Reading the interface of a minibinder for a DUF1997 protein

The target is a DUF1997 domain-containing protein from Candidatus Atelocyanobacterium thalassa: MVQREKIRDLQLTAYENFNLECENITIPLKFYFYETQRLVKVIAGKNIIEQISEFEFRFHMKTLNFINIYHFQPIVTIKVLPDGQGAVSFESQNFEIIGINYINHNFSLKFKGKLFSKEKNNRTFLQGQAYLTSSLDLPSNLWIVPKSILQKAGDALLKNILDRIRKSLSDELLNDYRSWANSQQK

The starting binder has 63 residues: MSFSSSSSKRILAAVLALVILAGMVYSYPNDSGDINFDDDDDDEDDKEIRKFLKFLAKIILSL

Here is the predicted structure of the unmutated complex.
């Protein structure tokens, strides 16, 4: 079957990392990373989560009403896999928009992330990295808005999504870890 | 204003994709169902995104 390539006029990308020093770690973080349901709930915040298999979770994001004309809901399916070596990976498997069906043919979004722990000089660090990429079809011969402006704006939006995820992790993951760790001890 | 054409639909699709990305920013973290447009200063990051969304709305309404 021949793969059909559409004209991809706009490729958006963003990358983010973080490094958070962790205090009062009683159980090594690598064991917490097997608690994939807890991790996903922390990362999802208020978004609705459906576990669809052992390692796959569907994120039902908030339905948005834009200018009272457009109503859409992003749905993202993420595979979450601990690697047994102190890390856990997150990779999108599917992305779709409910409410504006025709956009799914020319708009895609892919996410890859990883959380890992490092110990150095008797200090524990929670580290993470994430990549977000998107493709939009824009006919190159039809220039109402300069492509470079759309590129910069789109990359900035992807970066803002990653920054929000990073802030959520920085604010809430260690609190959930400590709650979990206390529940594991006598 | 503008008559319908395949060129306009393609521009609309690209602008709507950017709207969707901006809306996803508000899904993290999110307590409420609505975008808050109060004059109160809240998050500086939200301010820039709201400004961008208003810009996109003007583009769409001109199509």
């Amino acid at each position: 079957m021949v793969q059909r390539e559409k004209i991809r006029d706009l490729q958006l990308t963003a990358y983010e990392n973080f490094n958070l020093e962790c205090e009062n770690i009683t159980i090594p973080l690598k064991f917490y990373f097997y608690e994939t349901q807890r991790l996903v709930k922390v990362i999802a915040g208020k978004n609705i989560i459906e576990q669809i298999s052992e390692f796959e979770f569907r994120f039902h994001m908030k339905t948005l009403n834009f200018i009272n004309i457009y109503h859409f809901q992003p749905i993202v399916t993420i595979k979450v896999l601990p690697d047994g070596q102190g890390a856990v990976s997150f990779e999108s498997q599917n992305f779709e928009i409910i409410g504006i069906n025709y956009i799914n043919h020319n708009f895609s979004l892919k996410f890859k992330g990883k959380l890992f722990s490092k110990e150095k000089n008797n200090r524990t660090f929670l580290q993470g990295q994430a990549y977000l990429t998107s493709s939009l079809d824009l006919p190159s011969n039809l220039w109402i808005v300069p492509k470079s402006i759309l590129q910069k704006a789109g990359d900035a939006l992807l970066k803002n999504i990653l920054d929000r995820i990073r802030k959520s992790l920085s604010d809430e993951l260690l609190n959930d870890y400590r709650s979990w760790a206390n529940s594991q001890q006598k | 204003m503008s008559f319908s054409s395949s060129s306009s639909k393609r521009i609309l699709a690209a602008v709507l994709a950017l709207v969707i990305l901006a809306g996803m920013v508000y899904s993290y973290p999110n307590d409420s169902g609505d975008i808050n447009f109060d004059d109160d200063d809240d998050d500086e990051d939200d301010k820039e995104i709201r400004k961008f969304l208003k810009f996109l709305a003007k583009i769409i309404l001109s199509l």

The binder's first helix lies along a largely hydrophobic site formed by target strands, loops and helices, with target Arg164 near one end. A loop leads to the second helix, which meets target Phe66 and Leu157. All structures, and the direction of every binding change, come from computation and have not been checked by experiment.

Each candidate makes replacements in the template, the leading binder at that point, and is compared with it.

What do Val25→Leu and Ser27→Ala do in the first helix? The candidate scores level with the template, which stays. Leucine keeps valine's contacts with target Asn160, Ile161 and Arg164, including a backbone hydrogen bond that needs no particular side chain. Alanine, like serine, only grazes the target.

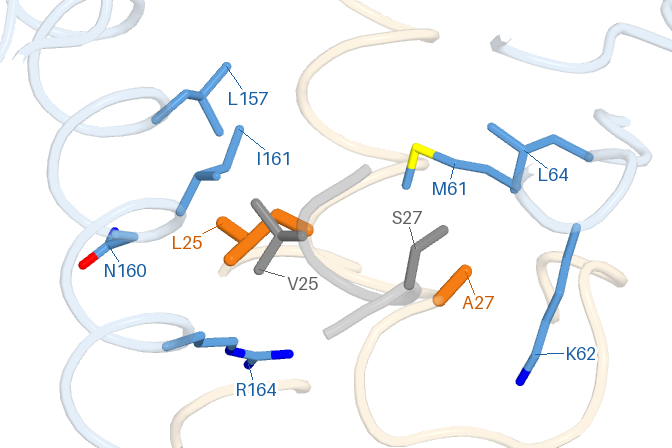
Val25→Leu and Ser27→Ala near target Lys62, Ile161 and Arg164, with old side chains gray, new ones orange and target residues blue. Each close-up shows one of several predicted models, with close polar atoms joined by dashes; the description keeps to bonds found in a majority of the models.

How do Leu18→Phe and Tyr28→Lys fare in the same helix? The calculation sees little difference, and neither is kept. Phenylalanine extends leucine's contact with target Leu136 to Leu10 and Leu150. Lysine gives up tyrosine's contacts with target Met61, Arg164 and Ile165, and binder Asp46 loses its salt bridge to Arg164. Gain and loss may cancel.

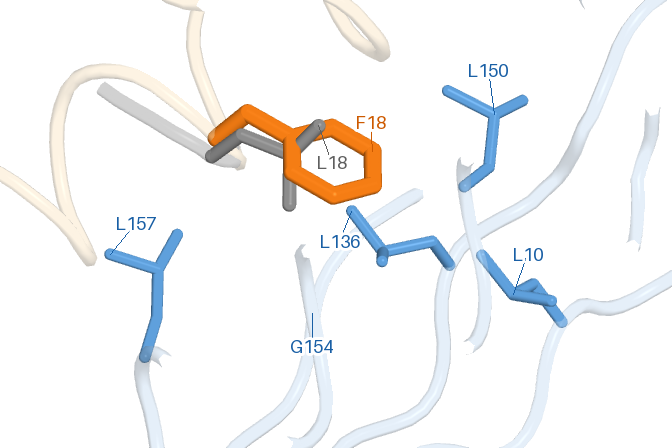
Leu18→Phe beside target Leu10, Leu136 and Leu150.

What follows from Arg10→Leu and Ser27→Gly, at opposite ends of that helix? The result is a tie in silico, so the template holds. Leucine retains arginine's contact with target Pro139 and adds Ile7, suggesting that the charge is dispensable. Glycine loses only serine's faint contacts around target Lys62.

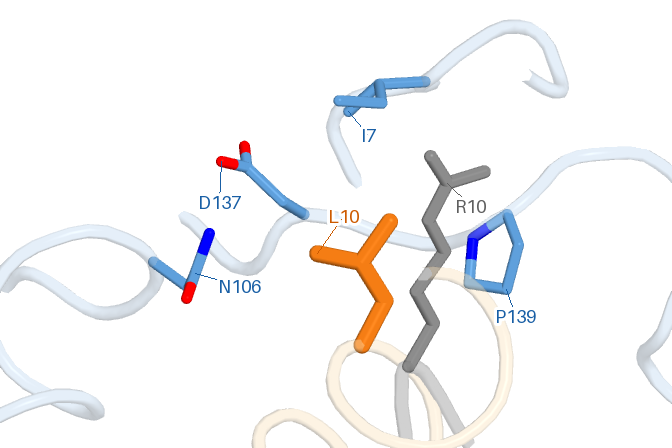
Arg10→Leu beside target Ile7 and Pro139.

And Ile11→Met in the first helix, with Asp31→Glu in the loop? This pair also scores about even and is set aside. Methionine settles against target Leu142 and Trp143, where isoleucine only brushed Leu142. Glutamate trades a faint contact with target Lys46 for a backbone hydrogen bond to Lys62. The added contacts bring no evident reward.

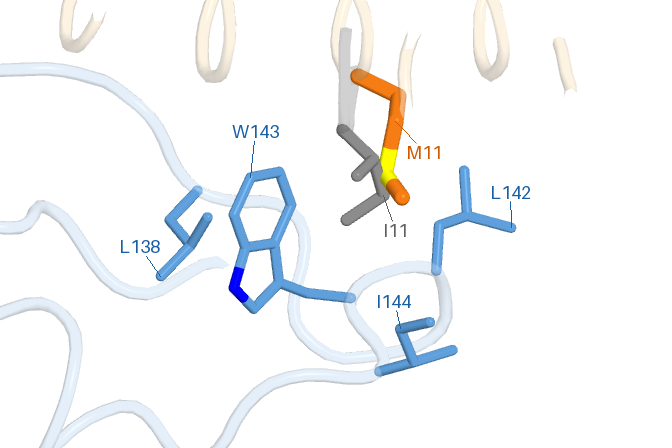
Ile11→Met near target Leu142 and Trp143.

How does the second helix take Ile60→Leu and Leu61→Val? The calculation has no preference, leaving the template in place. Position 60 still rests against target Phe66 and Tyr70. The shorter valine no longer reaches target Ile67, a contact that appears expendable here.

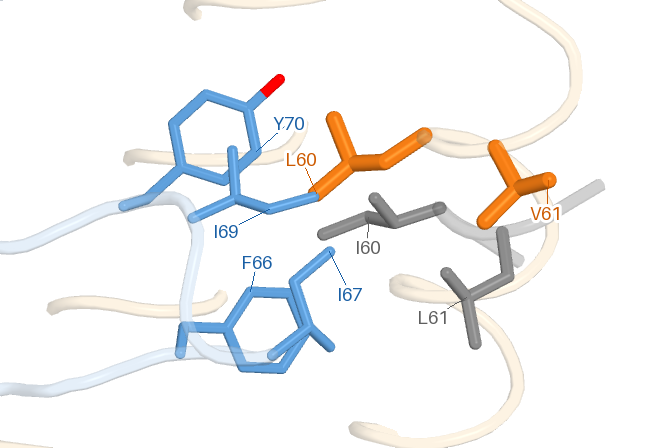
Ile60→Leu and Leu61→Val near target Phe66, Ile67 and Tyr70.

What about Asp45→Trp and Leu61→Arg, also in the second helix? The candidate scores alongside the template and is not adopted. Tryptophan leans on target Asn160, which aspartate hardly reached, but binder Ile49 loses its contact there. Arginine keeps only a trace of leucine's contact with target Ile67.

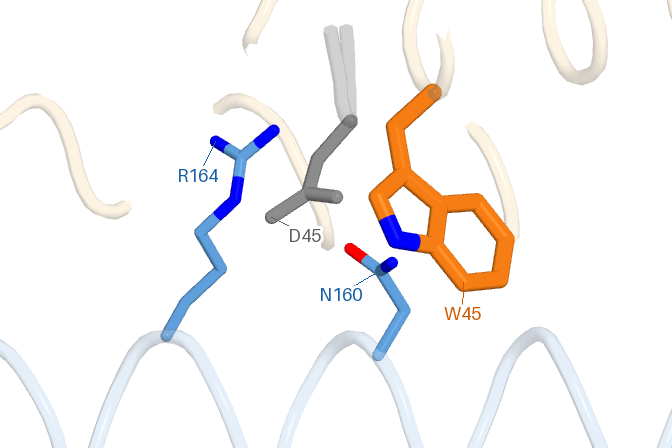
Asp45→Trp near target Asn160 and Arg164.

What happens with Met24→Ile and Ile60→Val, one in each helix? This candidate outperforms the template in silico and takes its place. Isoleucine keeps target Met61, Pro74 and Ile161 but loses methionine's reach to Phe95 and Leu109. Binder Leu21 now meets that leucine, and binder Ile35 gains a backbone hydrogen bond to target Asn65 and contact with Phe66. Valine still touches target Phe66 and Tyr70. Smaller side chains may let the binder seat better, though neither replacement is tested alone.

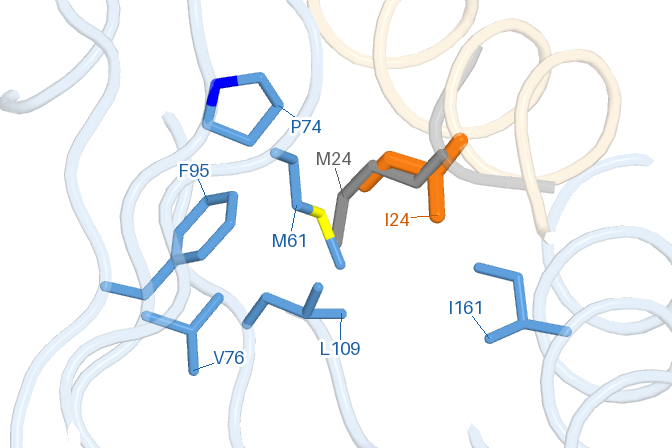
Met24→Ile among target Met61, Pro74, Phe95, Leu109 and Ile161.

How do Tyr28→Ile and Pro29→Asp fare at the end of the first helix? The calculation favors them, and both enter the template. Isoleucine gives up tyrosine's hydrogen bonds to target Ile43 and Arg164 and its contact with Ile165, lying instead against Ile161 and Arg164. Proline scarcely met the target, whereas aspartate forms a salt bridge with Arg164. Nearby, binder Asp31 pairs with target Lys46. Matching these positive charges plausibly helps, although the two replacements share the credit.

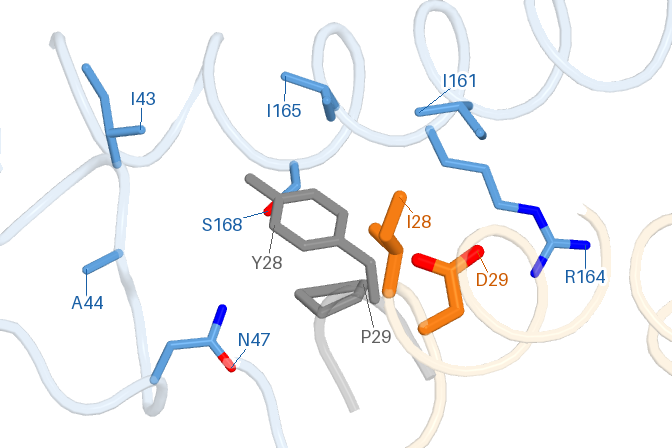
Tyr28→Ile and Pro29→Asp near target Ile43, Ile161, Arg164 and Ile165.

What comes of Leu12→Ala in the first helix and Leu53→Val in the second? The candidate scores below the template and is dropped. Leu12 only skims target Tyr70 and Tyr102, and alanine still skims the latter. Valine keeps leucine's contact with target Phe66. Binder Asp45 loses its backbone hydrogen bond to target Arg164, but the contacts offer no clear explanation.

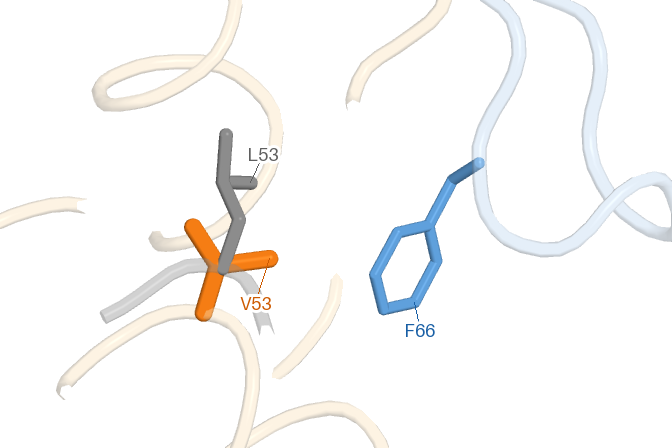
Leu53→Val beside target Phe66.

What of Leu12→Tyr, joined by Asp34→His in the loop? The pair underperforms by a wide margin in silico and is discarded. Tyrosine loses leucine's light touch on the target, histidine preserves aspartate's hydrogen bond to target Asn65, and binder Ser27 slips off target Lys62. These modest shifts do not account for so large a drop.

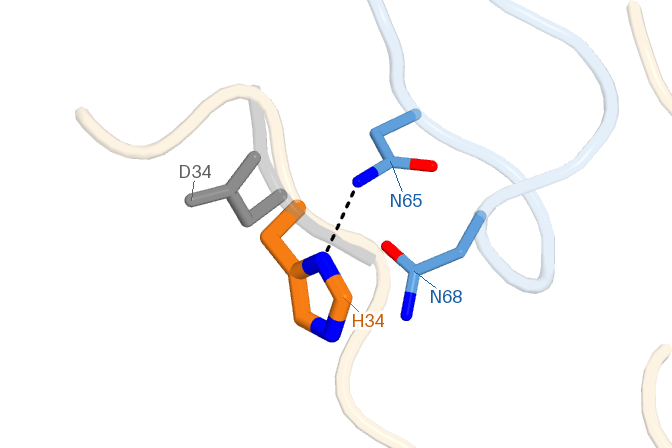
Asp34→His near target Asn65 and Asn68.

Where do Tyr26→Asp and Leu61→Gln, one per helix, lead? The calculation strongly disfavors them, so the template remains. Aspartate, like tyrosine, only brushes target Arg164, while glutamine loses leucine's contact with target Ile67. Binder Phe37 also leaves Ile67, and binder Asp29 and Asp45 lose contacts with Arg164. Since valine and arginine at 61 were tolerated earlier, suspicion falls on another negative charge near the acidic loop, but this is only an inference.

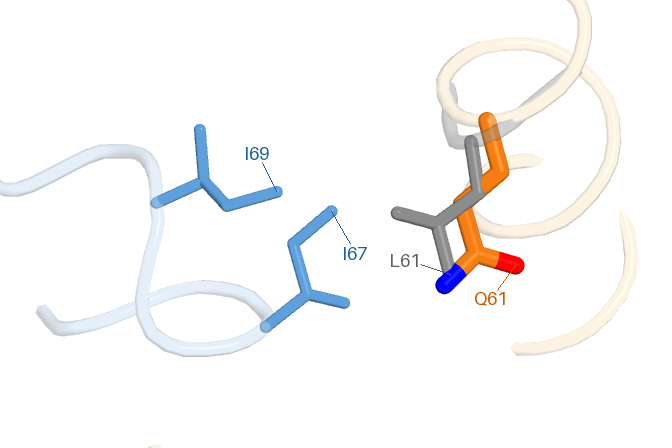
Leu61→Gln near target Ile67 and Ile69.

What does Leu18→Phe do when paired with Asp45→Asn? The candidate scores above the template and succeeds it. Leucine made only glancing contact with target Leu136 and Leu157, whereas phenylalanine nestles against both, plus Leu10, Leu150 and Ala153. Asparagine sheds a charge while keeping the backbone hydrogen bond to target Arg164. A better-filled hydrophobic pocket is a plausible cause, and the earlier tie with Phe18 may reflect its lysine partner, but neither candidate isolates the ring.

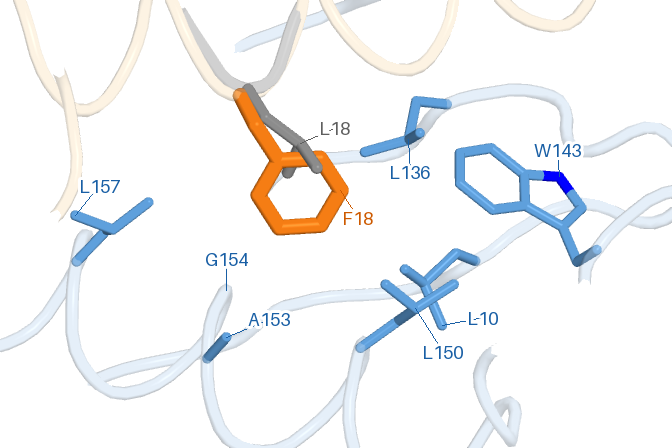
Leu18→Phe among target Leu10, Leu136, Leu150, Ala153 and Leu157.

How do Asp34→Asn in the loop and Val60→Ile in the second helix compare? They come out even in the calculation and are not retained. Asparagine keeps the hydrogen bond to target Asn65, so that bond apparently needs no charge. Isoleucine firms up valine's faint contact with target Tyr70, without evident benefit.

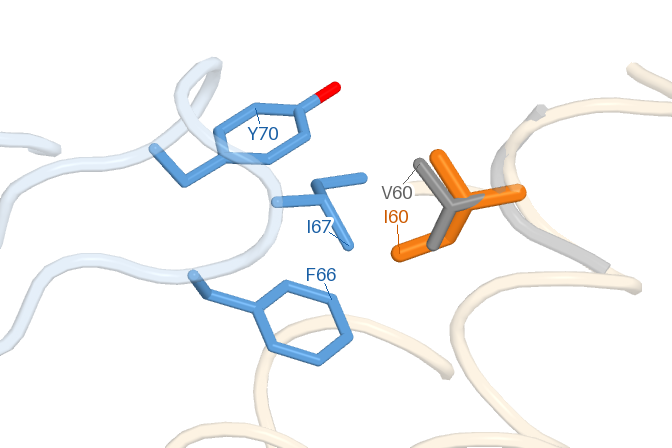
Val60→Ile near target Phe66, Ile67 and Tyr70.

What if Val60→Ile comes with Ala57→Lys, a turn away? The candidate matches the template in silico, and nothing is carried forward. Lysine trades alanine's contact with target Phe66 for one with Ile67, which binder Leu61 relinquishes. Isoleucine again meets target Tyr70, suggesting little preference between it and valine.

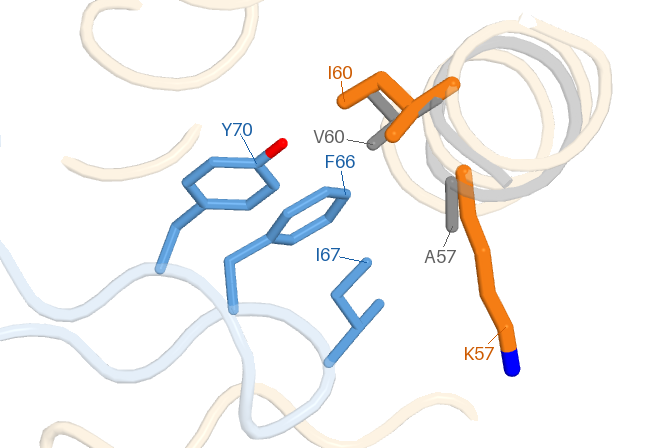
Val60→Ile and Ala57→Lys near target Phe66, Ile67 and Tyr70.

What do Ile20→Pro and Leu56→Phe do in their respective helices? The candidate scores far below the template and is rejected, and the binder can no longer be placed reliably on the target. Ile20 had nestled among target Phe72, Ile97, Ile103 and Phe107, while Leu56 only grazed target Phe66. Proline lacks the backbone hydrogen a helix relies on, making it the likelier cause, though the bulkier phenylalanine may contribute.

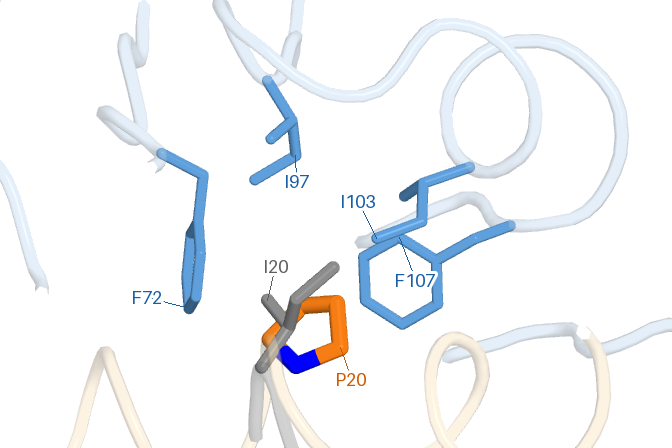
Ile20→Pro beside target Phe72, Ile97, Ile103 and Phe107.

The best design carries Leu18→Phe, Met24→Ile, Tyr28→Ile, Pro29→Asp, Asp45→Asn and Ile60→Val. It scores far above the starting binder, with a confidently modelled interface: MSFSSSSSKRILAAVLAFVILAGIVYSIDNDSGDINFDDDDDDENDKEIRKFLKFLAKIVLSL

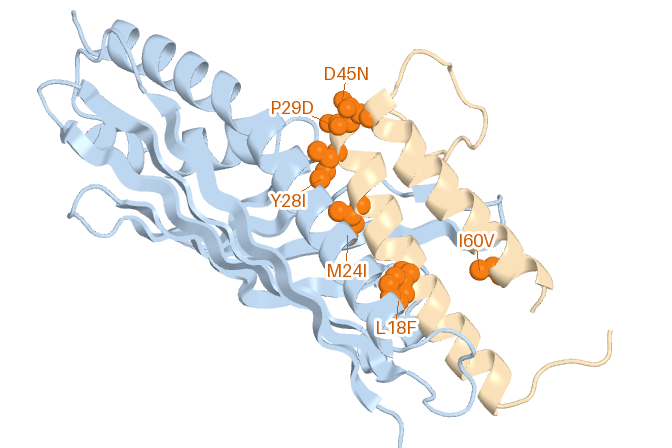
The whole final complex, with the target pale blue, the binder pale orange and side chains that differ from the start as orange spheres.

The predictions favor an unbroken first helix with a hydrophobic face. Binder Phe18 occupies the pocket around target Leu136 and Leu150, Val19, Ile20 and Leu21 cover target Phe72, Phe107 and Leu158, and branched side chains at 24, 25 and 28 gather around target Ile161. Beyond that face, they favor acidic residues at binder 29 and 46 for target Arg164 and at 31 for target Lys46. Binder 34 keeps its hydrogen bond to target Asn65 with or without a charge, while binder Ile35, Phe37 and Leu53 supply nonpolar contact with target Phe66.

Binder positions 10, 11, 27, 57 and 60 appear tolerant, and extra contacts there bring no predicted gain. The calculations argue against proline at binder 20 and, less certainly because every replacement had a partner, against aspartate at 26 or giving up leucine at 12.